# Supplementary Note: Side-Chain Swaps in a Nanobody Against a Nitunavirus Terminase Small Subunit

E88 of the target is an acidic residue on a helical face that is otherwise rich in basic and aromatic side chains, among them R42, R52, K83, K90, Y56 and Y91. The target is the terminase small subunit from Nitunavirus, and the sequence used may be only one domain of it. Small terminases help recognise viral DNA for packaging.

Target sequence: MAKKKHNLADQISEWDRVIQKQFDEKRERDQLLEPIRPTIPRIVNSAETLGRLAHYIQLTSDMAHEGLLAADKAQRIIDNQIKHMTSEMKYLSMFLKKEDEE

The binder is a nanobody, numbered sequentially along the chain shown rather than by an antibody scheme.

Starting binder sequence: QVQLVESGGGLVQPRGSLRLSCAASGFTSPIYRMSWYRQAPGKEREMVSTITIDLGITNYSDSVKGRFTISRDNAKNTVYLHMNSLKPEDTAVYYCNAWDTDIEPWGQGTQVTVSS

Structure prediction before any mutation:
Amino acid sequence: MAKKKHNLADQISEWDRVIQKQFDEKRERDQLLEPIRPTIPRIVNSAETLGRLAHYIQLTSDMAHEGLLAADKAQRIIDNQIKHMTSEMKYLSMFLKKEDEE
Amino acid sequence: QVQLVESGGGLVQPRGSLRLSCAASGFTSPIYRMSWYRQAPGKEREMVSTITIDLGITNYSDSVKGRFTISRDNAKNTVYLHMNSLKPEDTAVYYCNAWDTDIEPWGQGTQVTVSS
């Protein structure tokens, strides 16, 4: 719970401290992230792809339950989508494992 | 020999269009994903767009959403980047890469220059 400051000098001093802490934290983050910055977009894209695969699986299941898609066809589609999730997880894992081990 | 060959770059005026191609050959396993990246002078290489080859799942960087479209022709082992509404800030060398679940080779790049 943040405590309320009661006078202007205390508020200015607290703002100075917060600003300095944020600058120090940004500098530290920049130094730690510089080696991995080119890989962050790959991680984000892989996570988005996994989310879309999960959505496709849900949509395929919903269509089968509503009778819009034959159950055996829906199962084949879902099996393929799970195969692609496995490949995407391998892509992501190879990427993260490479960063961690090196 | 595994190869990725980019083509279609060139000089174009603002609000113009270009289509880049990346032809893949020599892979011994089916390609899972192909992607476009770009690098402007003095800047880091950045992702532009990516597509999973079998299911066609696409992703775009925020800077190109609504203007660029990635597509594939699986019969030719080729992906395209359709670039519309081009801006000077799109000027860069555009690189293709691919992943076949084992290796991730890169192409040599094609220059796109959008004149101001």
């Amino acid at each position: 719970m943040a405590k309320k400051k009661h006078n202007l000098a205390d508020q200015i001093s607290e703002w100075d401290r917060v600003i300095q802490k944020q600058f120090d934290e940004k500098r530290e983050r920049d130094q730690l992230l510089e080696p991995i910055r080119p890989t962050i977009p790959r991680i984000v894209n892989s996570a988005e792809t996994l989310g879309r695969l999960a959505h496709y699986i849900q949509l395929t299941s919903d269509m089968a339950h509503e009778g819009l898609l034959a159950a055996d066809k829906a199962q084949r589609i879902i099996d393929n989508q799970i195969k692609h999730m496995t490949s995407e997880m391998k892509y992501l894992s190879m990427f993260l494992k490479k960063e961690d081990e090196e | 020999q595994v190869q990725l060959v980019e083509s279609g770059g060139g000089l174009v005026q603002p609000r113009g269009s270009l289509r880049l191609s990346c032809a893949a050959s020599g892979f011994t396993s089916p390609i899972y994903r192909m992607s476009w990246y770009r690098q402007a002078p003095g800047k880091e290489r950045e992702m532009v767009s990516t597509i999973t080859i079998d299911l066609g799942i696409t992703n775009y960087s925020d800077s190109v959403k609504g203007r660029f479209t990635i597509s594939r022709d699986n019969a030719k082992n080729t992906v395209y980047l359709h670039m519309n509404s081009l801006k000077p800030e799109d000027t860069a060398v555009y690189y293709c890469n691919a992943w076949d679940t084992d290796i991730e080779p890169w192409g040599q790049g094609t220059q796109v220059t959008v004149s101001s």

All structures and binding outcomes here are computed by a prediction model; none is measured.

In the starting model, binder R33 (CDR1) forms a salt bridge with E88, and its neighbour Y32 hydrogen-bonds to the same residue. In CDR2, I57 sits among T49, R52, L53 and Y56, while D54 hydrogen-bonds to H84. In CDR3, W99 lies against K90, Y91 and M94, and E104 pairs with R42. Each variant below is compared with the current lead, which at first is this starting design.

## 1. N97E

The computed comparison of N97E with the current lead is negative for binding. N97, at the start of CDR3, only grazes target R42, and the model finds no dependable placement for E97. A glutamate might be expected to suit a nearby arginine, so the contacts do not explain the loss. The current lead stays as it is.

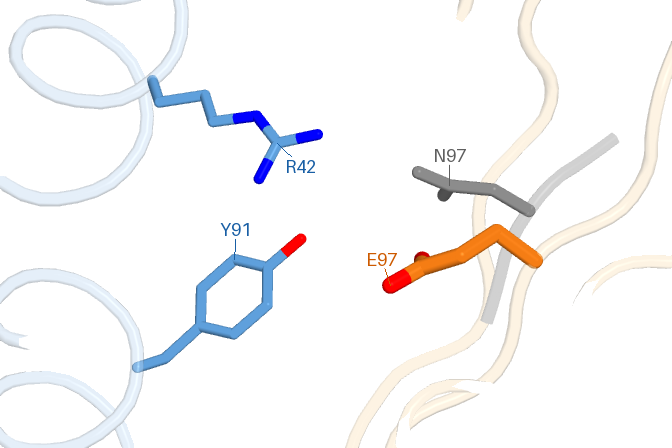
N97E in CDR3, with the old side chain in gray, the new one in orange and target residues R42 and Y91 in blue. Throughout, dashed lines are the polar contacts of just the one model drawn; only those that persist from model to model count as bonds in the text.

## 2. L55Y

The L55Y variant, modelled in complex with the target, is seemingly no different as a binder. L55, in CDR2, rests on H84 alone. Y55 reaches further, covering Y56, N80, Q81 and H84 and hydrogen-bonding to N80. The added contacts bring no predicted benefit, perhaps because holding a large side chain in place offsets them. The swap is not carried forward.

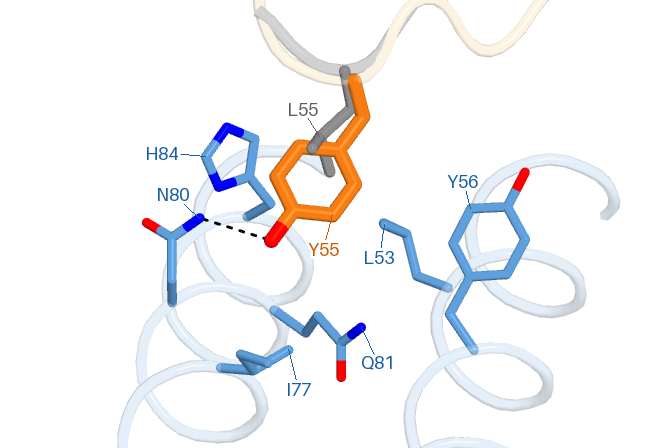
L55Y in CDR2, with target residues L53, Y56, I77, N80, Q81 and H84.

## 3. Y32H

For Y32H, the predicted consequence for complex formation is a loss. Y32, in CDR1, lies against S87 and E88 and hydrogen-bonds to E88. H32 has no reliably modelled position. Histidine's smaller ring probably covers less of this surface than tyrosine's does. Y32 is retained.

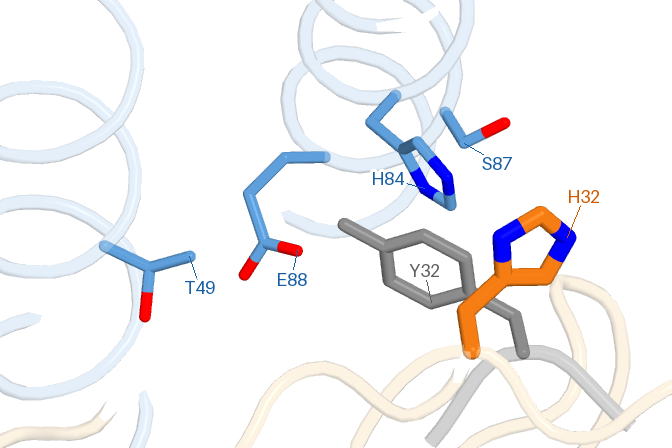
Y32H in CDR1, with target residues T49, H84, S87 and E88.

## 4. W99L

Computed against the current lead, W99L is positive for binding. W99, in CDR3, covers K90, Y91 and M94, whereas the smaller L99 sits on E88 and Y91. Elsewhere, T50 gains a hydrogen bond to N45, T52 reaches H84, and Y32 moves from E88 towards K83. R33 gives up its contact with Y91 but keeps its salt bridge with E88. One inference is that the smaller side chain lets the neighbouring loops settle closer to the target. W99L becomes the current lead.

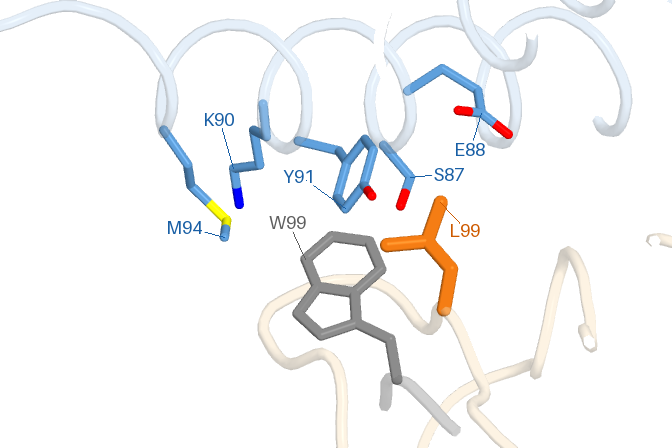
W99L in CDR3, with target residues S87, E88, K90, Y91 and M94.

## 5. R33L

The R33L variant, modelled in complex with the target, is seemingly a far weaker binder. R33 holds the salt bridge with E88. Leucine carries no charge and cannot replace that bridge, which is the likely reason for the large loss, and the model does not place L33 with confidence. R33 stays.

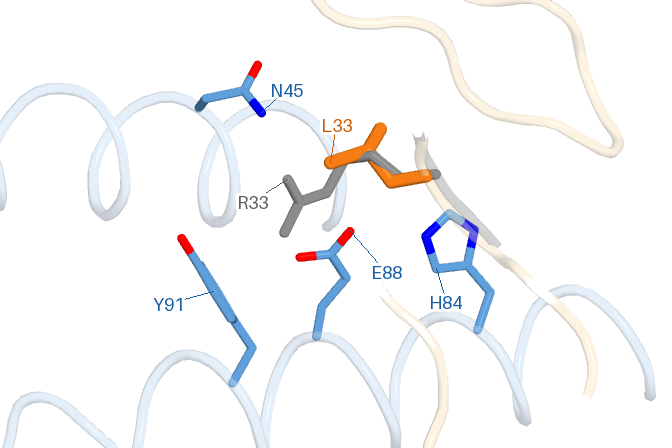
R33L in CDR1, with target residues N45, H84, E88 and Y91.

## 6. R33K

For R33K, the predicted consequence for complex formation is a large loss. Lysine keeps the positive charge that faces E88, yet K33 has no trustworthy position in the model. Charge alone therefore seems insufficient here; arginine's broader head group, with more hydrogen-bonding capacity, may be what matters. The current lead is unchanged.

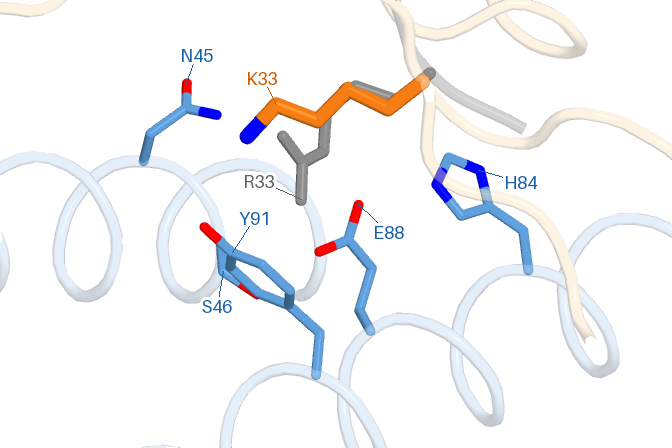
R33K in CDR1, with target residues N45, S46, H84, E88 and Y91.

## 7. D54N + T101I

Computed against the current lead, D54N + T101I is strongly negative for binding. In the lead, D54 (CDR2) hydrogen-bonds to N80 and Q81, while T101 (CDR3) is only marginally in contact with S87 and K90. Neither N54 nor I101 is placed reliably. Losing the aspartate's charge may weaken its polar contacts, but the paired swaps do not show which one does the harm. Neither is carried forward.

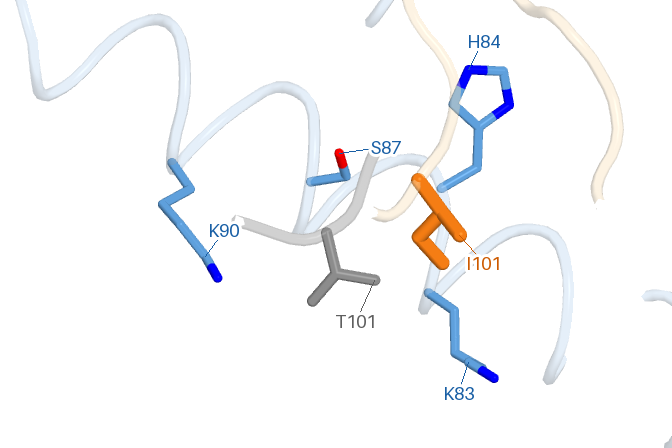
T101I from the D54N + T101I variant, with target residues K83, H84, S87 and K90.

## 8. T101I

The T101I variant, modelled in complex with the target, is seemingly a weaker binder, though this call is less certain than most. T101 makes only slight contact with S87 and K90, whereas I101 rests against T86 and S87. The greasy side chain gains contact, but with polar neighbours that probably reward it little. Since T101I alone gives only a probable loss, D54N may account for much of the larger one in the preceding pair. T101 remains in the lead.

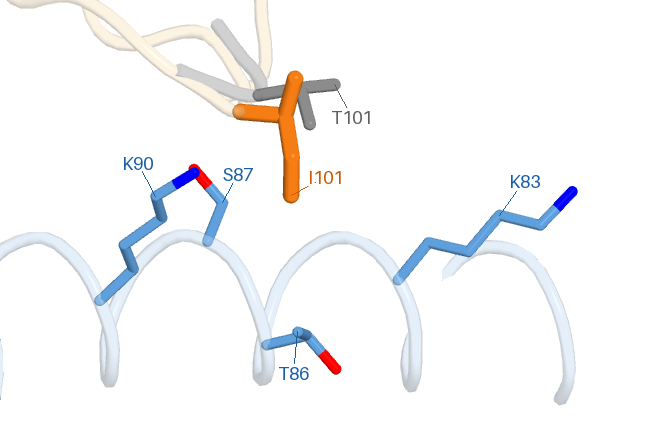
T101I in CDR3, with target residues K83, T86, S87 and K90.

## 9. Y32I + T52Y

For Y32I + T52Y, the predicted consequence for complex formation is a large loss. Y32 lies across K83, H84 and S87 in the lead, and T52 (CDR2) sits on H84. Both replacements lack a dependable position. Isoleucine removes an aromatic ring and tyrosine adds one where a small residue sat; either change could disturb the fit, and the pair does not separate them. The lead keeps Y32 and T52.

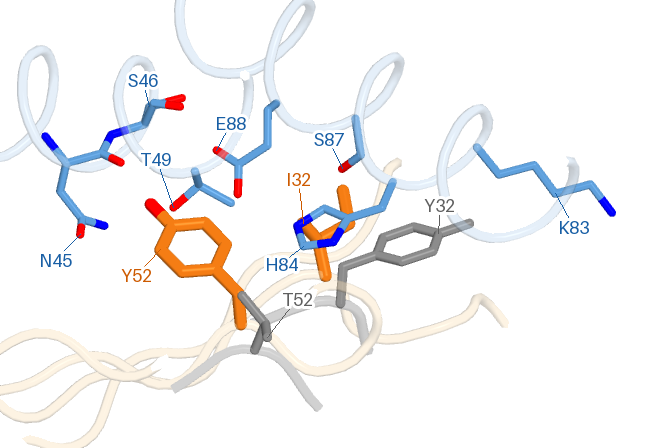
Y32I + T52Y, with target residues N45, S46, T49, K83, H84, S87 and E88.

## 10. D102L

Computed against the current lead, D102L is negative for binding. D102, in CDR3, forms a salt bridge with K90, while L102 makes no lasting contact with the target. The likely reason is simple: leucine has no charge to offer a lysine. D102 is kept.

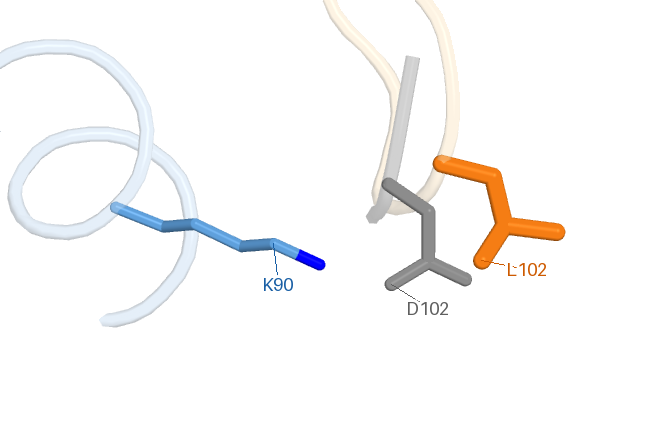
D102L in CDR3, with target residue K90.

## 11. T101D + E104D

The T101D + E104D variant, modelled in complex with the target, is seemingly a stronger binder. D101 lies at the edge of S87 and K90, much as T101 does. E104 hydrogen-bonds to Y91 and rests on it; the shorter D104 keeps only the second contact. The listed contacts do not grow, so the gain may come from added negative charge near K90. The two swaps are not tested apart. Both are carried forward into the new current lead.

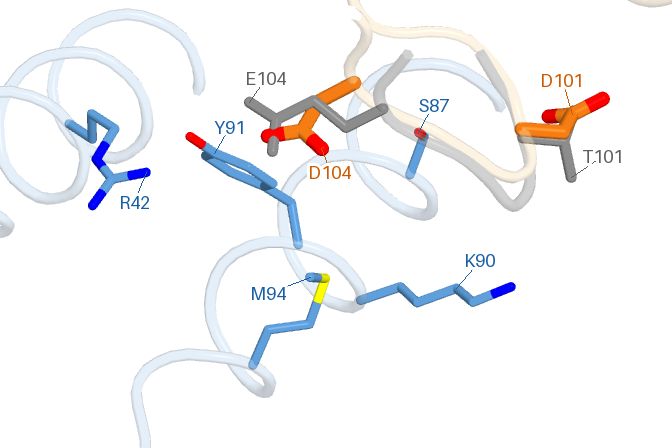
T101D + E104D in CDR3, with target residues R42, S87, K90, Y91 and M94.

## 12. T52I + L99W

For T52I + L99W, the predicted consequence for complex formation is a loss. I52 still sits on H84 and adds T49. W99 hydrogen-bonds to S87, including its backbone, and covers K90, Y91 and M94 in place of L99's contacts with E88 and Y91. R33 also gains contact with Y91, including a hydrogen bond. In exchange, S35 loses its hydrogen bond to N45, D54 loses its own to Q81, and L55 leaves Y56. Those lost polar contacts may outweigh the new ones. The current lead stands.

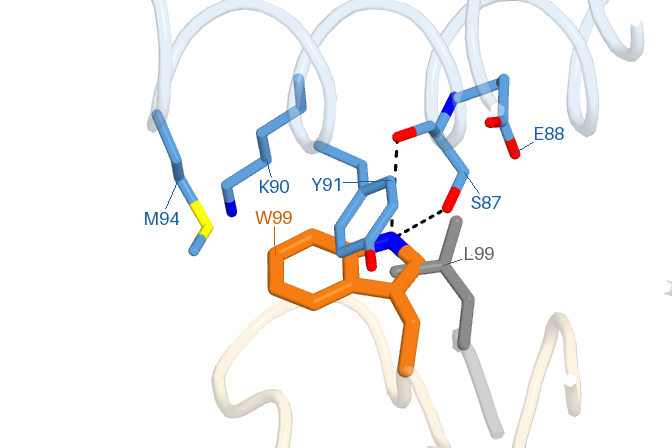
L99W from the T52I + L99W variant, with target residues S87, E88, K90, Y91 and M94.

## 13. L55V + L99W

Computed against the current lead, L55V + L99W is positive for binding. V55 keeps L55's contact with Y56 but gives up Q81. W99 again hydrogen-bonds to S87 and its backbone, and covers Y91 and M94. D101 now forms a salt bridge with K90 and a hydrogen bond to S87, while D100 loses a backbone hydrogen bond to S87. The new charge pairing probably contributes, though neither swap can be credited alone. Both are carried forward into the new current lead.

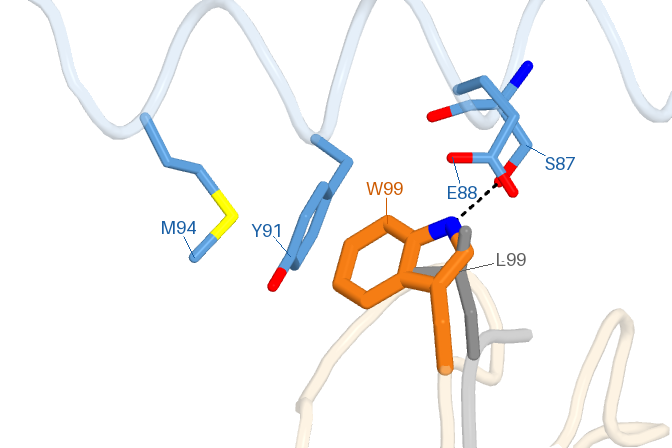
L99W from the L55V + L99W variant, with target residues S87, E88, Y91 and M94.

## 14. T58W

The T58W variant, modelled in complex with the target, is seemingly a weaker binder. T58, in CDR2, sits at the margin near R52, and W58 does no more there. V55 gains contact with H84 as T52 loses it. A bulky aromatic that finds no surface to cover probably costs more than it returns. T58 stays.

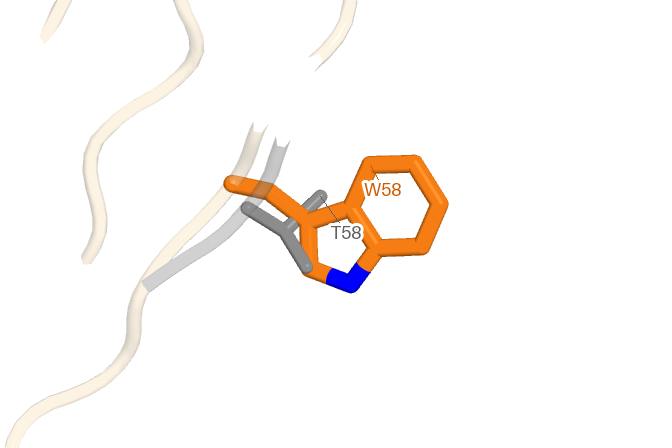
T58W in CDR2, with no target residue close enough to be drawn.

## 15. R33G + T52Y

For R33G + T52Y, the predicted consequence for complex formation is a large loss. R33 rests on E88 and forms a salt bridge with it; T52 sits on H84. Neither G33 nor Y52 is confidently placed. Glycine has no side chain with which to answer E88, a likely cause, although T52Y may add to the damage. The current lead is unchanged.

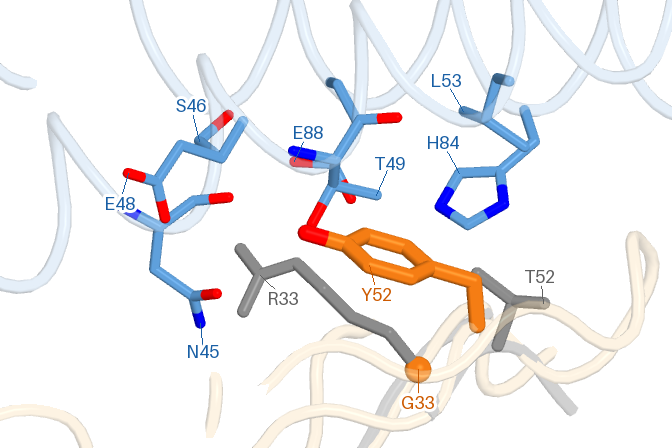
R33G + T52Y, with target residues N45, S46, E48, T49, L53, H84 and E88.

## 16. I57V + T58W

Computed against the current lead, I57V + T58W is strongly negative for binding. V57 still touches R52, L53 and Y56, as I57 does, and W58 gains a hydrogen bond from its backbone to R52. Meanwhile N59 loses its hydrogen bond to R52, and T52 its contact with H84. T58W alone already gives a predicted loss; the smaller valine may deepen it by filling the pocket less well. Neither swap is kept.

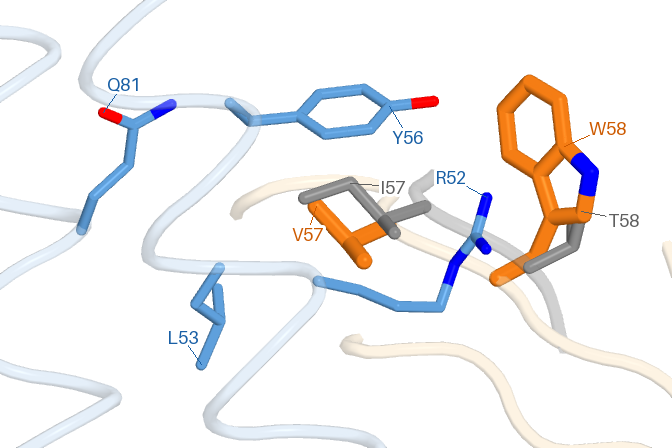
I57V + T58W in CDR2, with target residues R52, L53, Y56 and Q81.

## The final design

The best design overall is the L55V + L99W variant, which also carries T101D and E104D. W99 is back to its starting identity, so three positions differ from the start: V55, D101 and D104. It is predicted to bind far better than the starting design.

Final binder sequence: QVQLVESGGGLVQPRGSLRLSCAASGFTSPIYRMSWYRQAPGKEREMVSTITIDVGITNYSDSVKGRFTISRDNAKNTVYLHMNSLKPEDTAVYYCNAWDDDIDPWGQGTQVTVSS

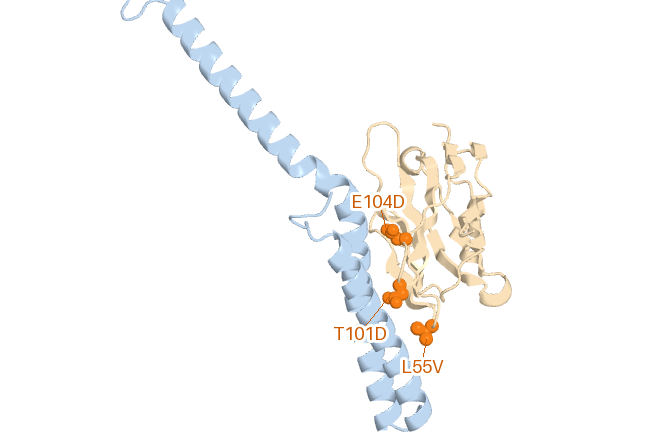
The whole final complex, with the target in pale blue, the binder in pale orange and the side chains that differ from the start as orange spheres.

## What this target wants from a binder

The predictions favor, above all, an arginine at position 33 facing target E88. Leucine and lysine each bring a large predicted loss, as does glycine when paired with T52Y. Beside it, position 32 favors tyrosine: histidine is worse alone, and isoleucine is far worse in a pair.

CDR3 favors acidic residues facing the target's basic ones. D102 is worth keeping, since leucine there is worse. In the final model, D101 pairs with K90 and D104 with R42, but those two swaps are tested only together. Isoleucine at 101 is probably unhelpful, and glutamate at 97 is predicted to hurt, so negative charge does not help everywhere. Position 99 calls for a hydrophobic side chain over Y91, and the better choice depends on its surroundings: leucine improves the starting design, while tryptophan returns in the final one alongside V55.

CDR2 favors modest side chains. Position 55 tolerates change, position 57 suits an aliphatic residue against L53 and Y56, and position 54 seems to prefer aspartate, though asparagine is tried only in a pair. Tryptophan at 58 is best avoided. Larger residues at 52 appear only in losing pairs, so caution there is reasonable but unproven.